Nanobody mutants against an Actinomyces VapC toxin

An aspartate stands out at this site, holding a negative charge on a loop beside a patch of helical leucines. It belongs to the target, a VapC family toxin from a type II toxin-antitoxin system of Actinomyces. The binder is a nanobody (VHH) of 122 residues.

Target sequence: MDIILDTNVVAWLLGTGGRRINAPALHTLSDPRNRLWVSSASAYELINKVRLGKWPQAELIALEWNDKLVELDARPLSLEAQDMIAAASLIWEHRDPFDRMISAQAMRRGWALASADHVFKDLHGIALIEC

Starting binder sequence: EVQLVESGGGVVQPGRSLRLSCAASGFTVSSYLIHWVRQAPGKGLEWIGNIFANGQTAYNPSLKSLVTISRDDSTNTLYLQMNSLRAEDTAIYYCARRMRAGYEIPSPSSYWGKGTLVTVSS

Here is the predicted structure of the unmutated complex.
């Protein structure tokens, strides 16, 4: 299975934010037969929030982004033009561009998205791992 | 230099318990995702479980009731508690960082020790 992690899940697994992930989700994310992916959209979201002072706890992740993905055993996922087109075209009331981008990336590939945000339950066709 | 050193292996009788240690140096264990894996004679690597930096643990479903992973930050050491040992638990036991990328073949970017042998024999 291929699984895209949303930005908050990345931070929580790396020890930032103090939030715990529920046991069924954690088991799925821990299974080495599953591949974990982190979008370039999440890199921008996290590093931009750190730069703006909105997420000071994530400063080390922002400074060492590539190393932190490797330490989490996660692979970087580039955004392609077709991902961006699909994100803009989603039939979904949620306006957050990062959530639309990562959702489109998962849906186009038949991959799952790991997130704690309930807004994704309203997105038809998403395969959601509820953290 | 990042190092992981496993210890506590040996010969044990079936039904007994054993606790393995993984002493880490060159990094802080509480800051990283660390795995326990094993390799039985003539078999591939089997994932036992892991501990995330946030302290949460997850286990291979087939081993979940038999193993517990814990961490002592003051000694920079991880532990694998194994209970109700059977002959099929005979293996070399390893702790590892960045194991997923090298799961099929260990890579230079993964960090793991030389292992500790556990033999379960009646």
């Amino acid at each position: 299975m291929d699984i895209i992690l949303d930005t908050n899940v990345v931070a929580w697994l790396l020890g930032t934010g103090g939030r715990r992930i529920n046991a069924p989700a954690l088991h799925t994310l821990s299974d080495p037969r599953n591949r974990l992916w982190v979008s370039s959209a999440s890199a921008y979201e996290l590093i931009n929030k750190v730069r703006l002072g909105k997420w000071p706890q994530a400063e080390l992740i922002a400074l060492e982004w590539n190393d932190k993905l490797v330490e989490l055993d996660a692979r970087p996922l580039s955004l392609e033009a077709q991902d961006m087109i699909a994100a803009a075209s989603l039939i979904w009331e949620h306006r957050d561009p990062f959530d639309r981008m990562i959702s489109a990336q998962a849906m186009r590939r038949g991959w799952a998205l790991a997130s704690a945000d309930h807004v994704f339950k309203d997105l038809h066709g998403i395969a959601l791992i509820e953290c | 230099e990042v190092q992981l050193v496993e210890s506590g292996g040996g010969v044990v009788q079936p039904g007994r318990s054993l606790r393995l240690s993984c002493a880490a140096s060159g990094f802080t264990v509480s800051s990283y995702l660390i795995h326990w894996v094993r390799q039985a004679p003539g078999k591939g690597l089997e994932w036992i479980g892991n501990i995330f930096a946030n302290g949460q643990t997850a286990y291979n479903p087939s081993l979940k009731s038999l193993v517990t992973i814990s961490r002592d930050d003051s000694t920079n050491t991880l532990y694998l508690q194994m209970n109700s040992l059977r002959a099929e638990d005979t293996a070399i036991y390893y702790c590892a960082r960045r194991m997923r990328a090298g799961y099929e073949i260990p890579s230079p970017s993964s960090y793991w020790g030389k292992g500790t042998l556990v033999t379960v024999s009646s």

Numbering runs sequentially along each chain and follows no antibody scheme. The aspartate is target Asp73, which at the start hydrogen-bonds to binder His35 and to the backbone of CDR3, the third of the nanobody's binding loops. CDR2 covers target Leu13, Leu14 and Leu26, while CDR1 lies against target Glu71 and Leu72. Each mutant is built from and compared with the template, meaning the best design so far. All structures and effects here are computed, and none is measured in an experiment.

1. The short version for histidine in place of Tyr32, threonine in place of Gln56 and asparagine in place of Arg100: much worse predicted binding. In the template, Tyr32 rests on target Glu71 and Gln56 hydrogen-bonds to the backbone of target Ile21. Arg100 reaches the backbone of target Leu29 and Ser30 while lying against Leu36 and Asp73. With all three loops altered, the mutant cannot be placed reliably, and the loss cannot be assigned to any one mutation.

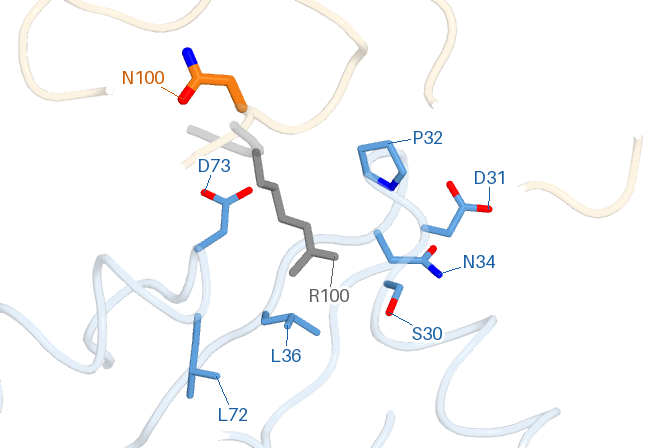
Asparagine (orange) in place of binder Arg100 (gray), with target residues including Ser30, Leu36 and Asp73 in blue. Each close-up shows one of several predicted models, with close polar atoms joined by dashes; a bond that most other predictions lack is treated as absent in the text.

2. From what the model says, methionine in place of Phe52 likely diminishes binding severely. The template's ring, in CDR2, sits against target Leu13, Leu26 and Ser30. Methionine is also hydrophobic, but its flexible chain may fit this surface less well. No dependable bound structure emerges, so that explanation remains a guess.

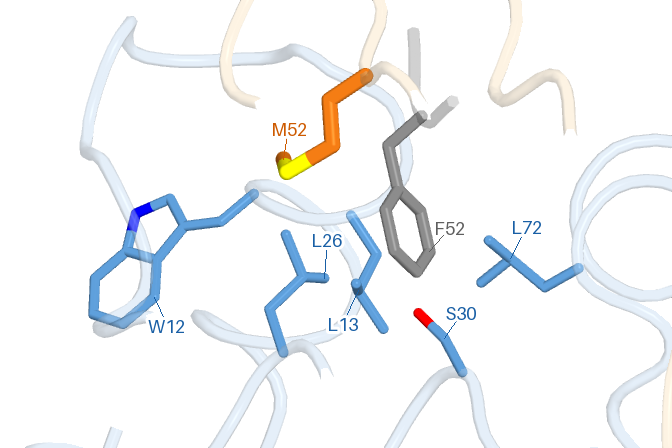
Methionine in place of binder Phe52, with target Leu13, Leu26, Ser30 and Leu72.

3. Here leucine in place of Arg98 is examined, and predicted binding is diminished by it. The arginine, in CDR3, touches target Val70. Leucine keeps that contact and also meets target Asp73, so the mutant fares worse despite the added contact. A nonpolar side chain may be a poor neighbour for the aspartate's carboxylate.

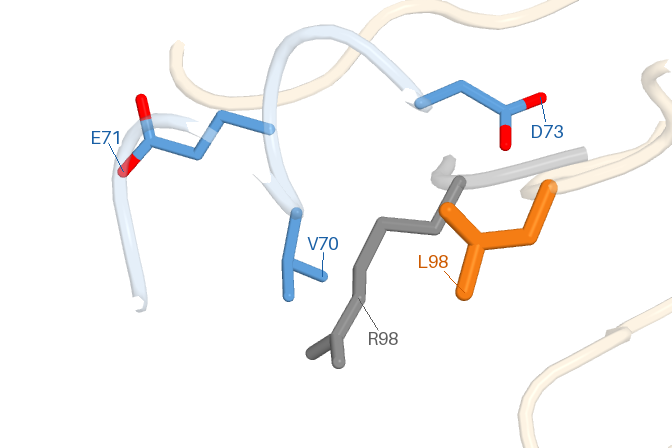
Leucine in place of binder Arg98, near target Val70, Glu71 and Asp73.

4. For threonine in place of Met99, the computed binding outlook is strongly negative. Methionine lies on target Pro32, and its backbone hydrogen-bonds to target Asp73, whereas threonine holds no lasting contact. Its neighbours suffer too: binder Arg98 leaves target Val70, and binder Arg100 loses target Leu36 and its bond to the Leu29 backbone. The short, branched threonine probably unsettles this whole stretch of CDR3.

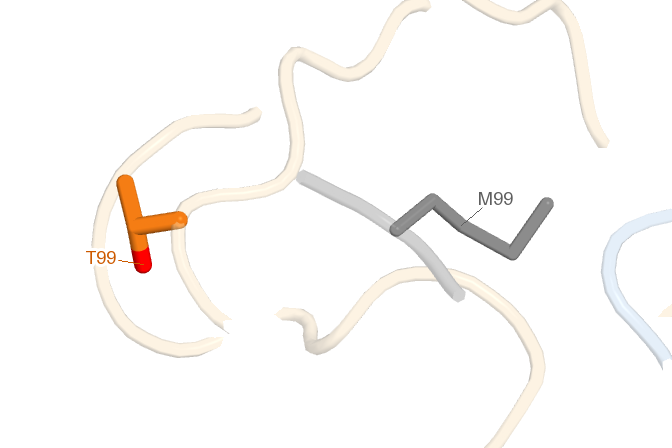
Threonine in place of binder Met99, with the old binder overlaid on the new pose and no target residue near enough to draw.

5. If you put serine in place of Gln56, predicted binding goes down sharply. The glutamine extends from CDR2 along target Arg20, Ile21 and Leu26 and hydrogen-bonds to the Ile21 backbone. Serine is polar as well, but presumably too short to do the same. The model finds no convincing way to seat this mutant, as with mutant 1, which also shortens this side chain.

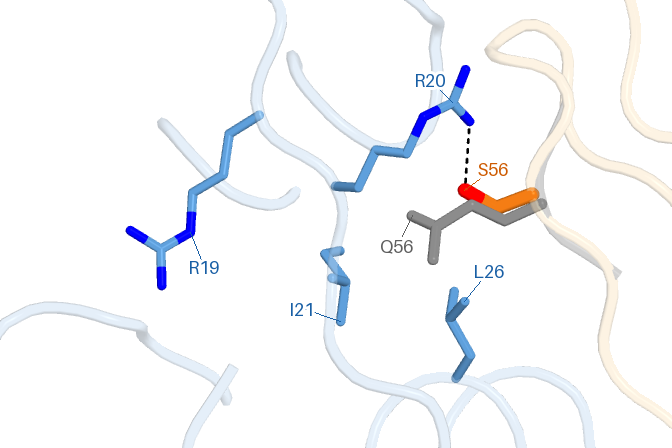
Serine in place of binder Gln56, with target Arg19, Arg20, Ile21 and Leu26.

6. Leucine in place of Ala58 seems to diminish modelled affinity greatly. Alanine, in CDR2, touches target Leu26, and leucine adds target His27. New polar contacts also appear, from binder Asn54 to the target Arg19 backbone and from binder Arg98 to target Asp67. However, the binder's framework residue Trp47 comes away from target Ser30, Asp31 and Pro32. The extra bulk may tilt the nanobody off that surface.

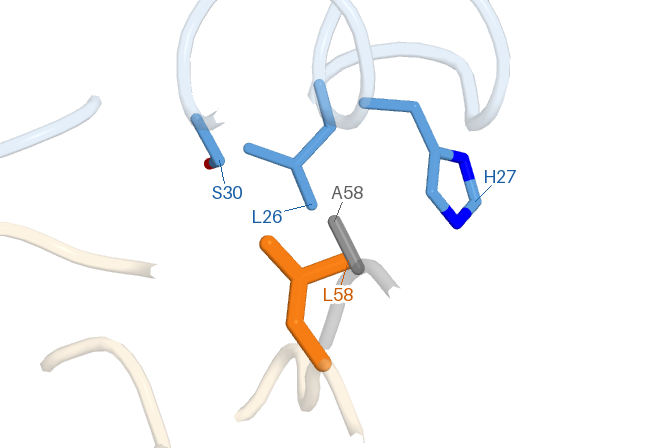
Leucine in place of binder Ala58, beside target Leu26, His27 and Ser30.

7. The short version for proline in place of Ala53: better predicted binding. Alanine touches only target Leu14, while the proline ring spans Leu14 and Leu72. Binder Asn50 gains a hydrogen bond to the backbone of target Ser30, although binder Arg98 slips from target Val70. Proline plausibly helps by covering more hydrophobic surface and stiffening CDR2. This mutant becomes the template.

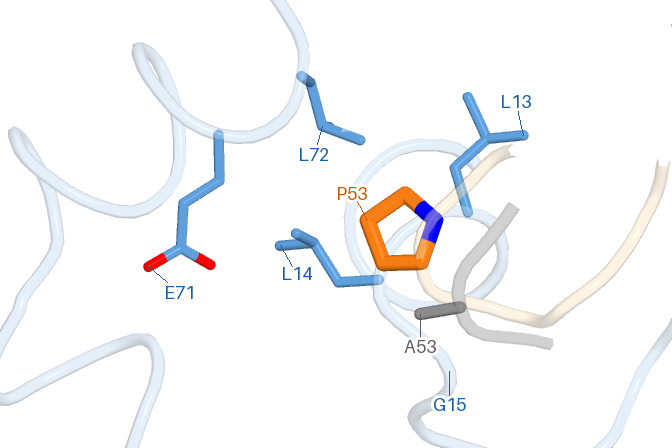
Proline in place of binder Ala53, with target Leu13, Leu14, Glu71 and Leu72.

8. According to the model, phenylalanine in place of Leu33 likely weakens binding by a wide margin. In the template this CDR1 leucine rests on target Leu72 and shares a backbone hydrogen bond with target Glu71. Phenylalanine keeps both and reaches target Ser30, but binder Asn50 loses its bond to that serine's backbone. The larger ring may be crowding a spot already used by CDR2.

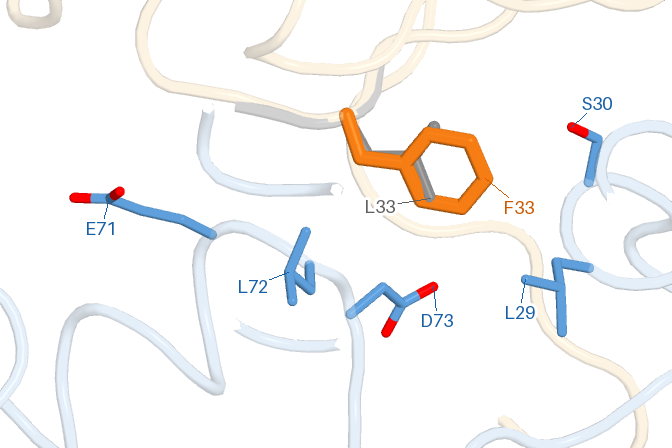
Phenylalanine in place of binder Leu33, near target Ser30, Glu71 and Leu72.

9. Here phenylalanine in place of Tyr32 is examined, and computed binding is essentially unaffected. Either ring lies against target Glu71, which suggests that the tyrosine hydroxyl adds little at this CDR1 position. The template keeps tyrosine.

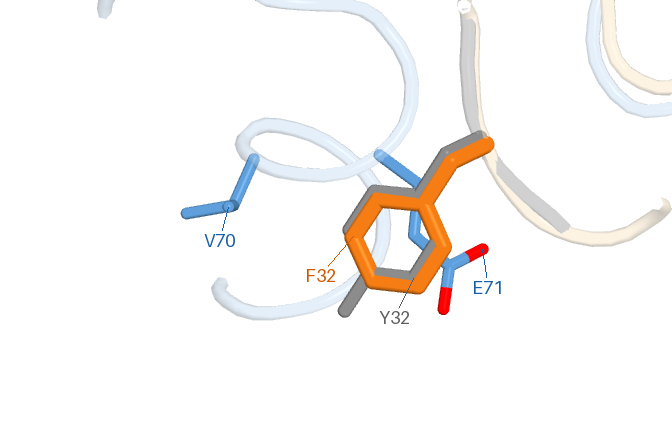
Phenylalanine in place of binder Tyr32, beside target Val70 and Glu71.

10. For valine in place of Phe52, the predicted binding outlook is about neutral. Phenylalanine now contacts target Leu13, Leu26, Leu29 and Ser30, and valine retains only Leu13. The contacts do not explain why this costs so little. An aromatic ring is evidently not essential in this template, although methionine fares badly in the earlier one, which lacks Pro53. Phenylalanine stays.

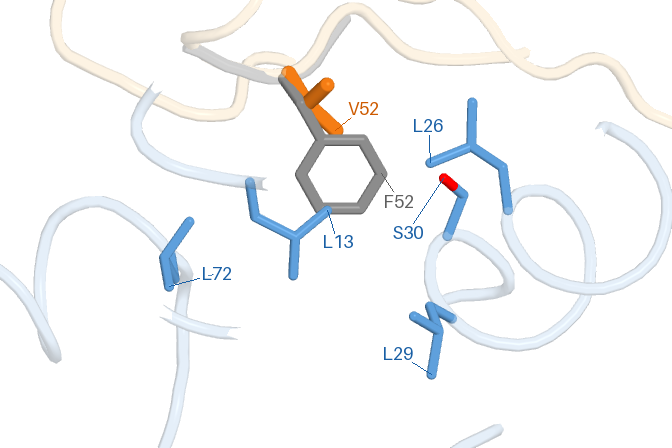
Valine in place of binder Phe52, with target Leu13, Leu26, Leu29 and Ser30.

11. If you put valine in place of Asn54, binding is expected to fall steeply. Both residues touch target Leu13 and form a backbone hydrogen bond with it, but only asparagine also bonds to the backbone of target Trp12. Valine adds contact with target Gly15, while binder Trp47 and Arg98 pick up target His27 and Val70, respectively. These gains apparently cannot make up for leaving a polar backbone group without its partner.

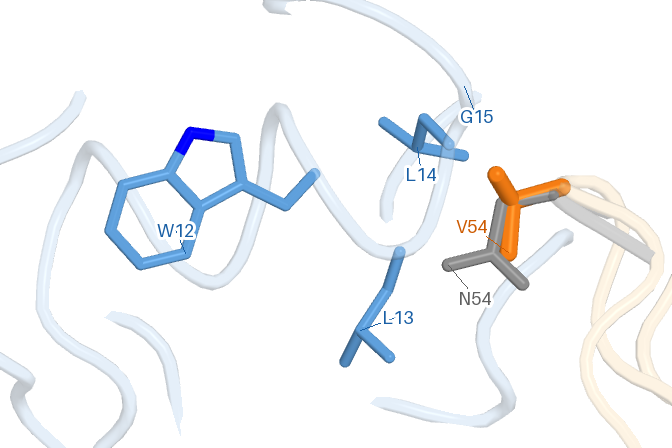
Valine in place of binder Asn54, alongside target Trp12, Leu13, Leu14 and Gly15.

12. Arginine in place of Tyr32 seems to diminish predicted affinity. Like tyrosine, it lies against target Glu71, but no salt bridge appears despite the opposite charges. Since phenylalanine is tolerated, a flat, rigid ring probably serves this position better than a flexible, charged chain.

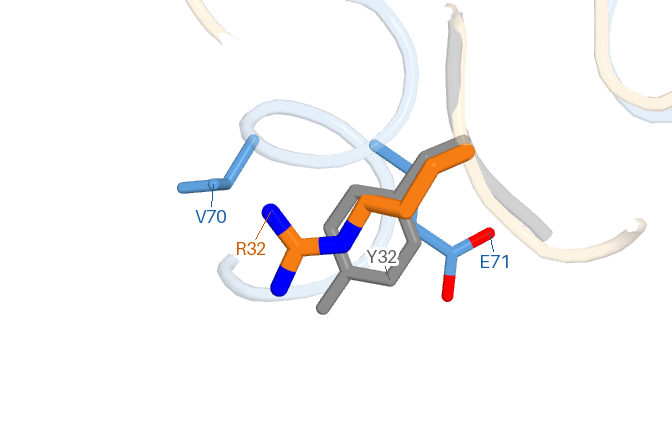
Arginine in place of binder Tyr32, beside target Val70 and Glu71.

13. The short version for methionine in place of Ile34, asparagine in place of Arg98 and aspartate in place of Ala101: better modelled binding. Position 34 has no lasting target contact before or after, and position 98 only grazes target Val70 and Asp73 in either form. Position 101 trades a backbone hydrogen bond with target Pro32 for a salt bridge with target Arg75, and binder Tyr32 gains target Val70. The charge pair is the most visible explanation, but no mutant isolates it. All three mutations pass into the template.

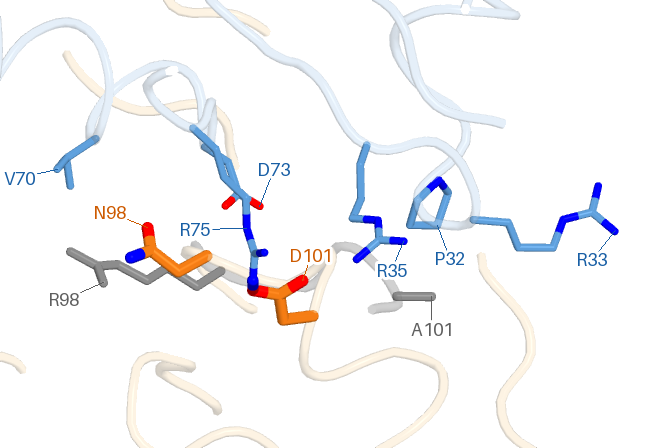
Aspartate in place of binder Ala101 and asparagine in place of binder Arg98, with target Pro32, Val70, Asp73 and Arg75.

14. From what the model says, tryptophan in place of Phe52 likely enhances binding. The larger ring system keeps target Leu13, Leu26, Leu29 and Ser30, extends to Leu36 and Leu72, and hydrogen-bonds to Ser30. Binder Asn98 also gains a bond to the backbone of target Val70. Tryptophan's broad nonpolar face and ring NH appear well suited to a leucine patch bordered by a serine. This mutant is the new template.

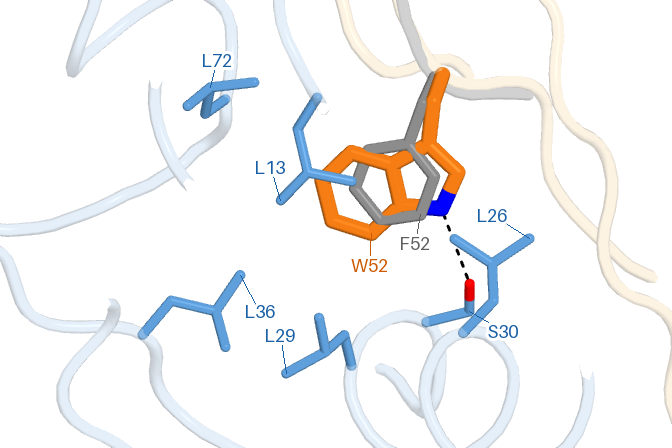
Tryptophan in place of binder Phe52, among target Leu13, Leu26, Leu29, Ser30, Leu36 and Leu72.

15. Here valine in place of Trp52 is examined, and predicted binding is reduced. Valine again reaches only target Leu13, giving up the other leucines and the Ser30 hydrogen bond, and the backbone of binder Asn54 loses its bond to target Arg20. This agrees with mutants 10 and 14: valine roughly matches phenylalanine, and tryptophan outperforms both, probably by filling the patch more completely.

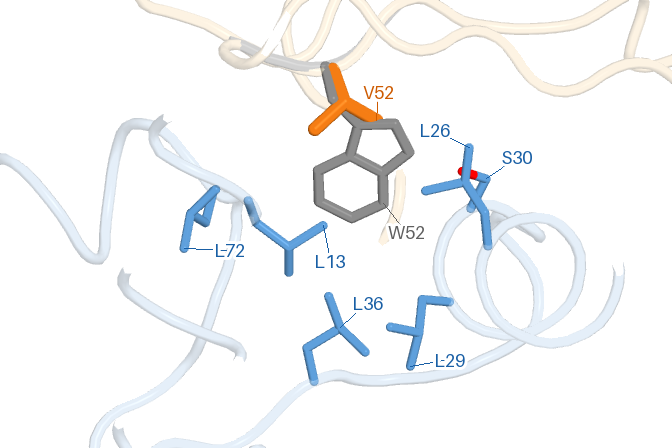
Valine in place of binder Trp52, among target Leu13, Leu26, Leu29, Ser30, Leu36 and Leu72.

16. For phenylalanine in place of Trp52, phenylalanine in place of Pro53 and isoleucine in place of Tyr103, the computed binding outlook is strongly negative. In the template, Trp52 and Pro53 cover the target's leucines, and Tyr103 in CDR3 lies on target Pro32 and Arg33. The mutant yields no trustworthy complex from which to read new contacts. Mutant 14 suggests that losing tryptophan costs something, but the shares of the other mutations cannot be separated. The template is unchanged.

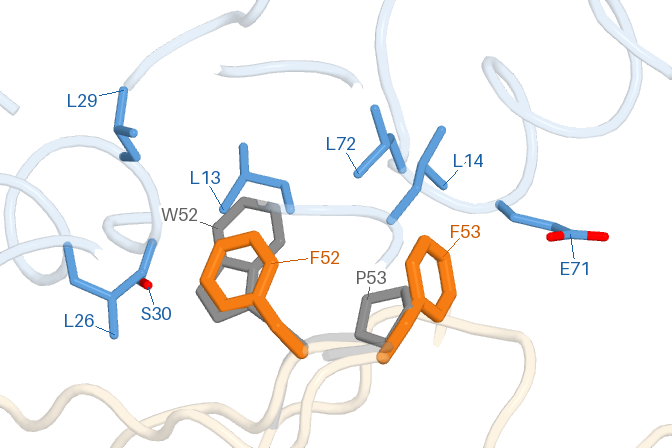
Phenylalanine in place of both binder Trp52 and Pro53, with target Leu13, Leu14, Leu26, Ser30 and Leu72.

The best design overall is mutant 14, which differs from the start by Met34, Trp52, Pro53, Asn98 and Asp101. Its predicted binding is far better than that of the starting binder, and its interface is modelled with confidence.

Final binder sequence: EVQLVESGGGVVQPGRSLRLSCAASGFTVSSYLMHWVRQAPGKGLEWIGNIWPNGQTAYNPSLKSLVTISRDDSTNTLYLQMNSLRAEDTAIYYCARNMRDGYEIPSPSSYWGKGTLVTVSS

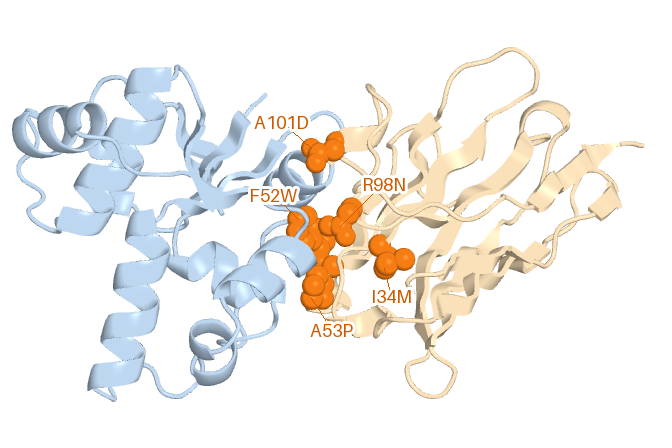
The whole final complex, with the target in pale blue, the binder in pale orange and the side chains that differ from the start as orange spheres.

The predictions favor a binder that covers the target's leucine patch with CDR2 and hydrogen-bonds to the backbone around it. Of the residues tried, tryptophan does best at binder position 52, with a compact proline at 53. The amides of binder Asn54 and Gln56 suit the backbone of target Trp12 and Ile21, and a small alanine at 58 appears to let binder Trp47 stay seated. In CDR1, the preference is for an aromatic ring at 32 against target Glu71 and leucine at 33 against target Leu72.

CDR3 carries the more polar side of the modelled interface. Binder Met99 and Tyr103 rest on target Pro32, and binder Arg100 forms a salt bridge with target Asp73 while bonding to nearby target backbone. Binder Asp101 pairs with target Arg75, and binder Asn98 bonds to the backbone of target Val70. Support for binder Asn98, Arg100, Asp101 and Tyr103 is less direct, coming only from contacts and combined mutations.

The predictions argue against extra bulk at binder positions 33 and 58, a shorter side chain at 56 or 99, a nonpolar one at 54 or 98, methionine at 52 and arginine at 32. They tend to favor added contact where it leaves the hydrogen bonds to the target's backbone and the framework's footing intact.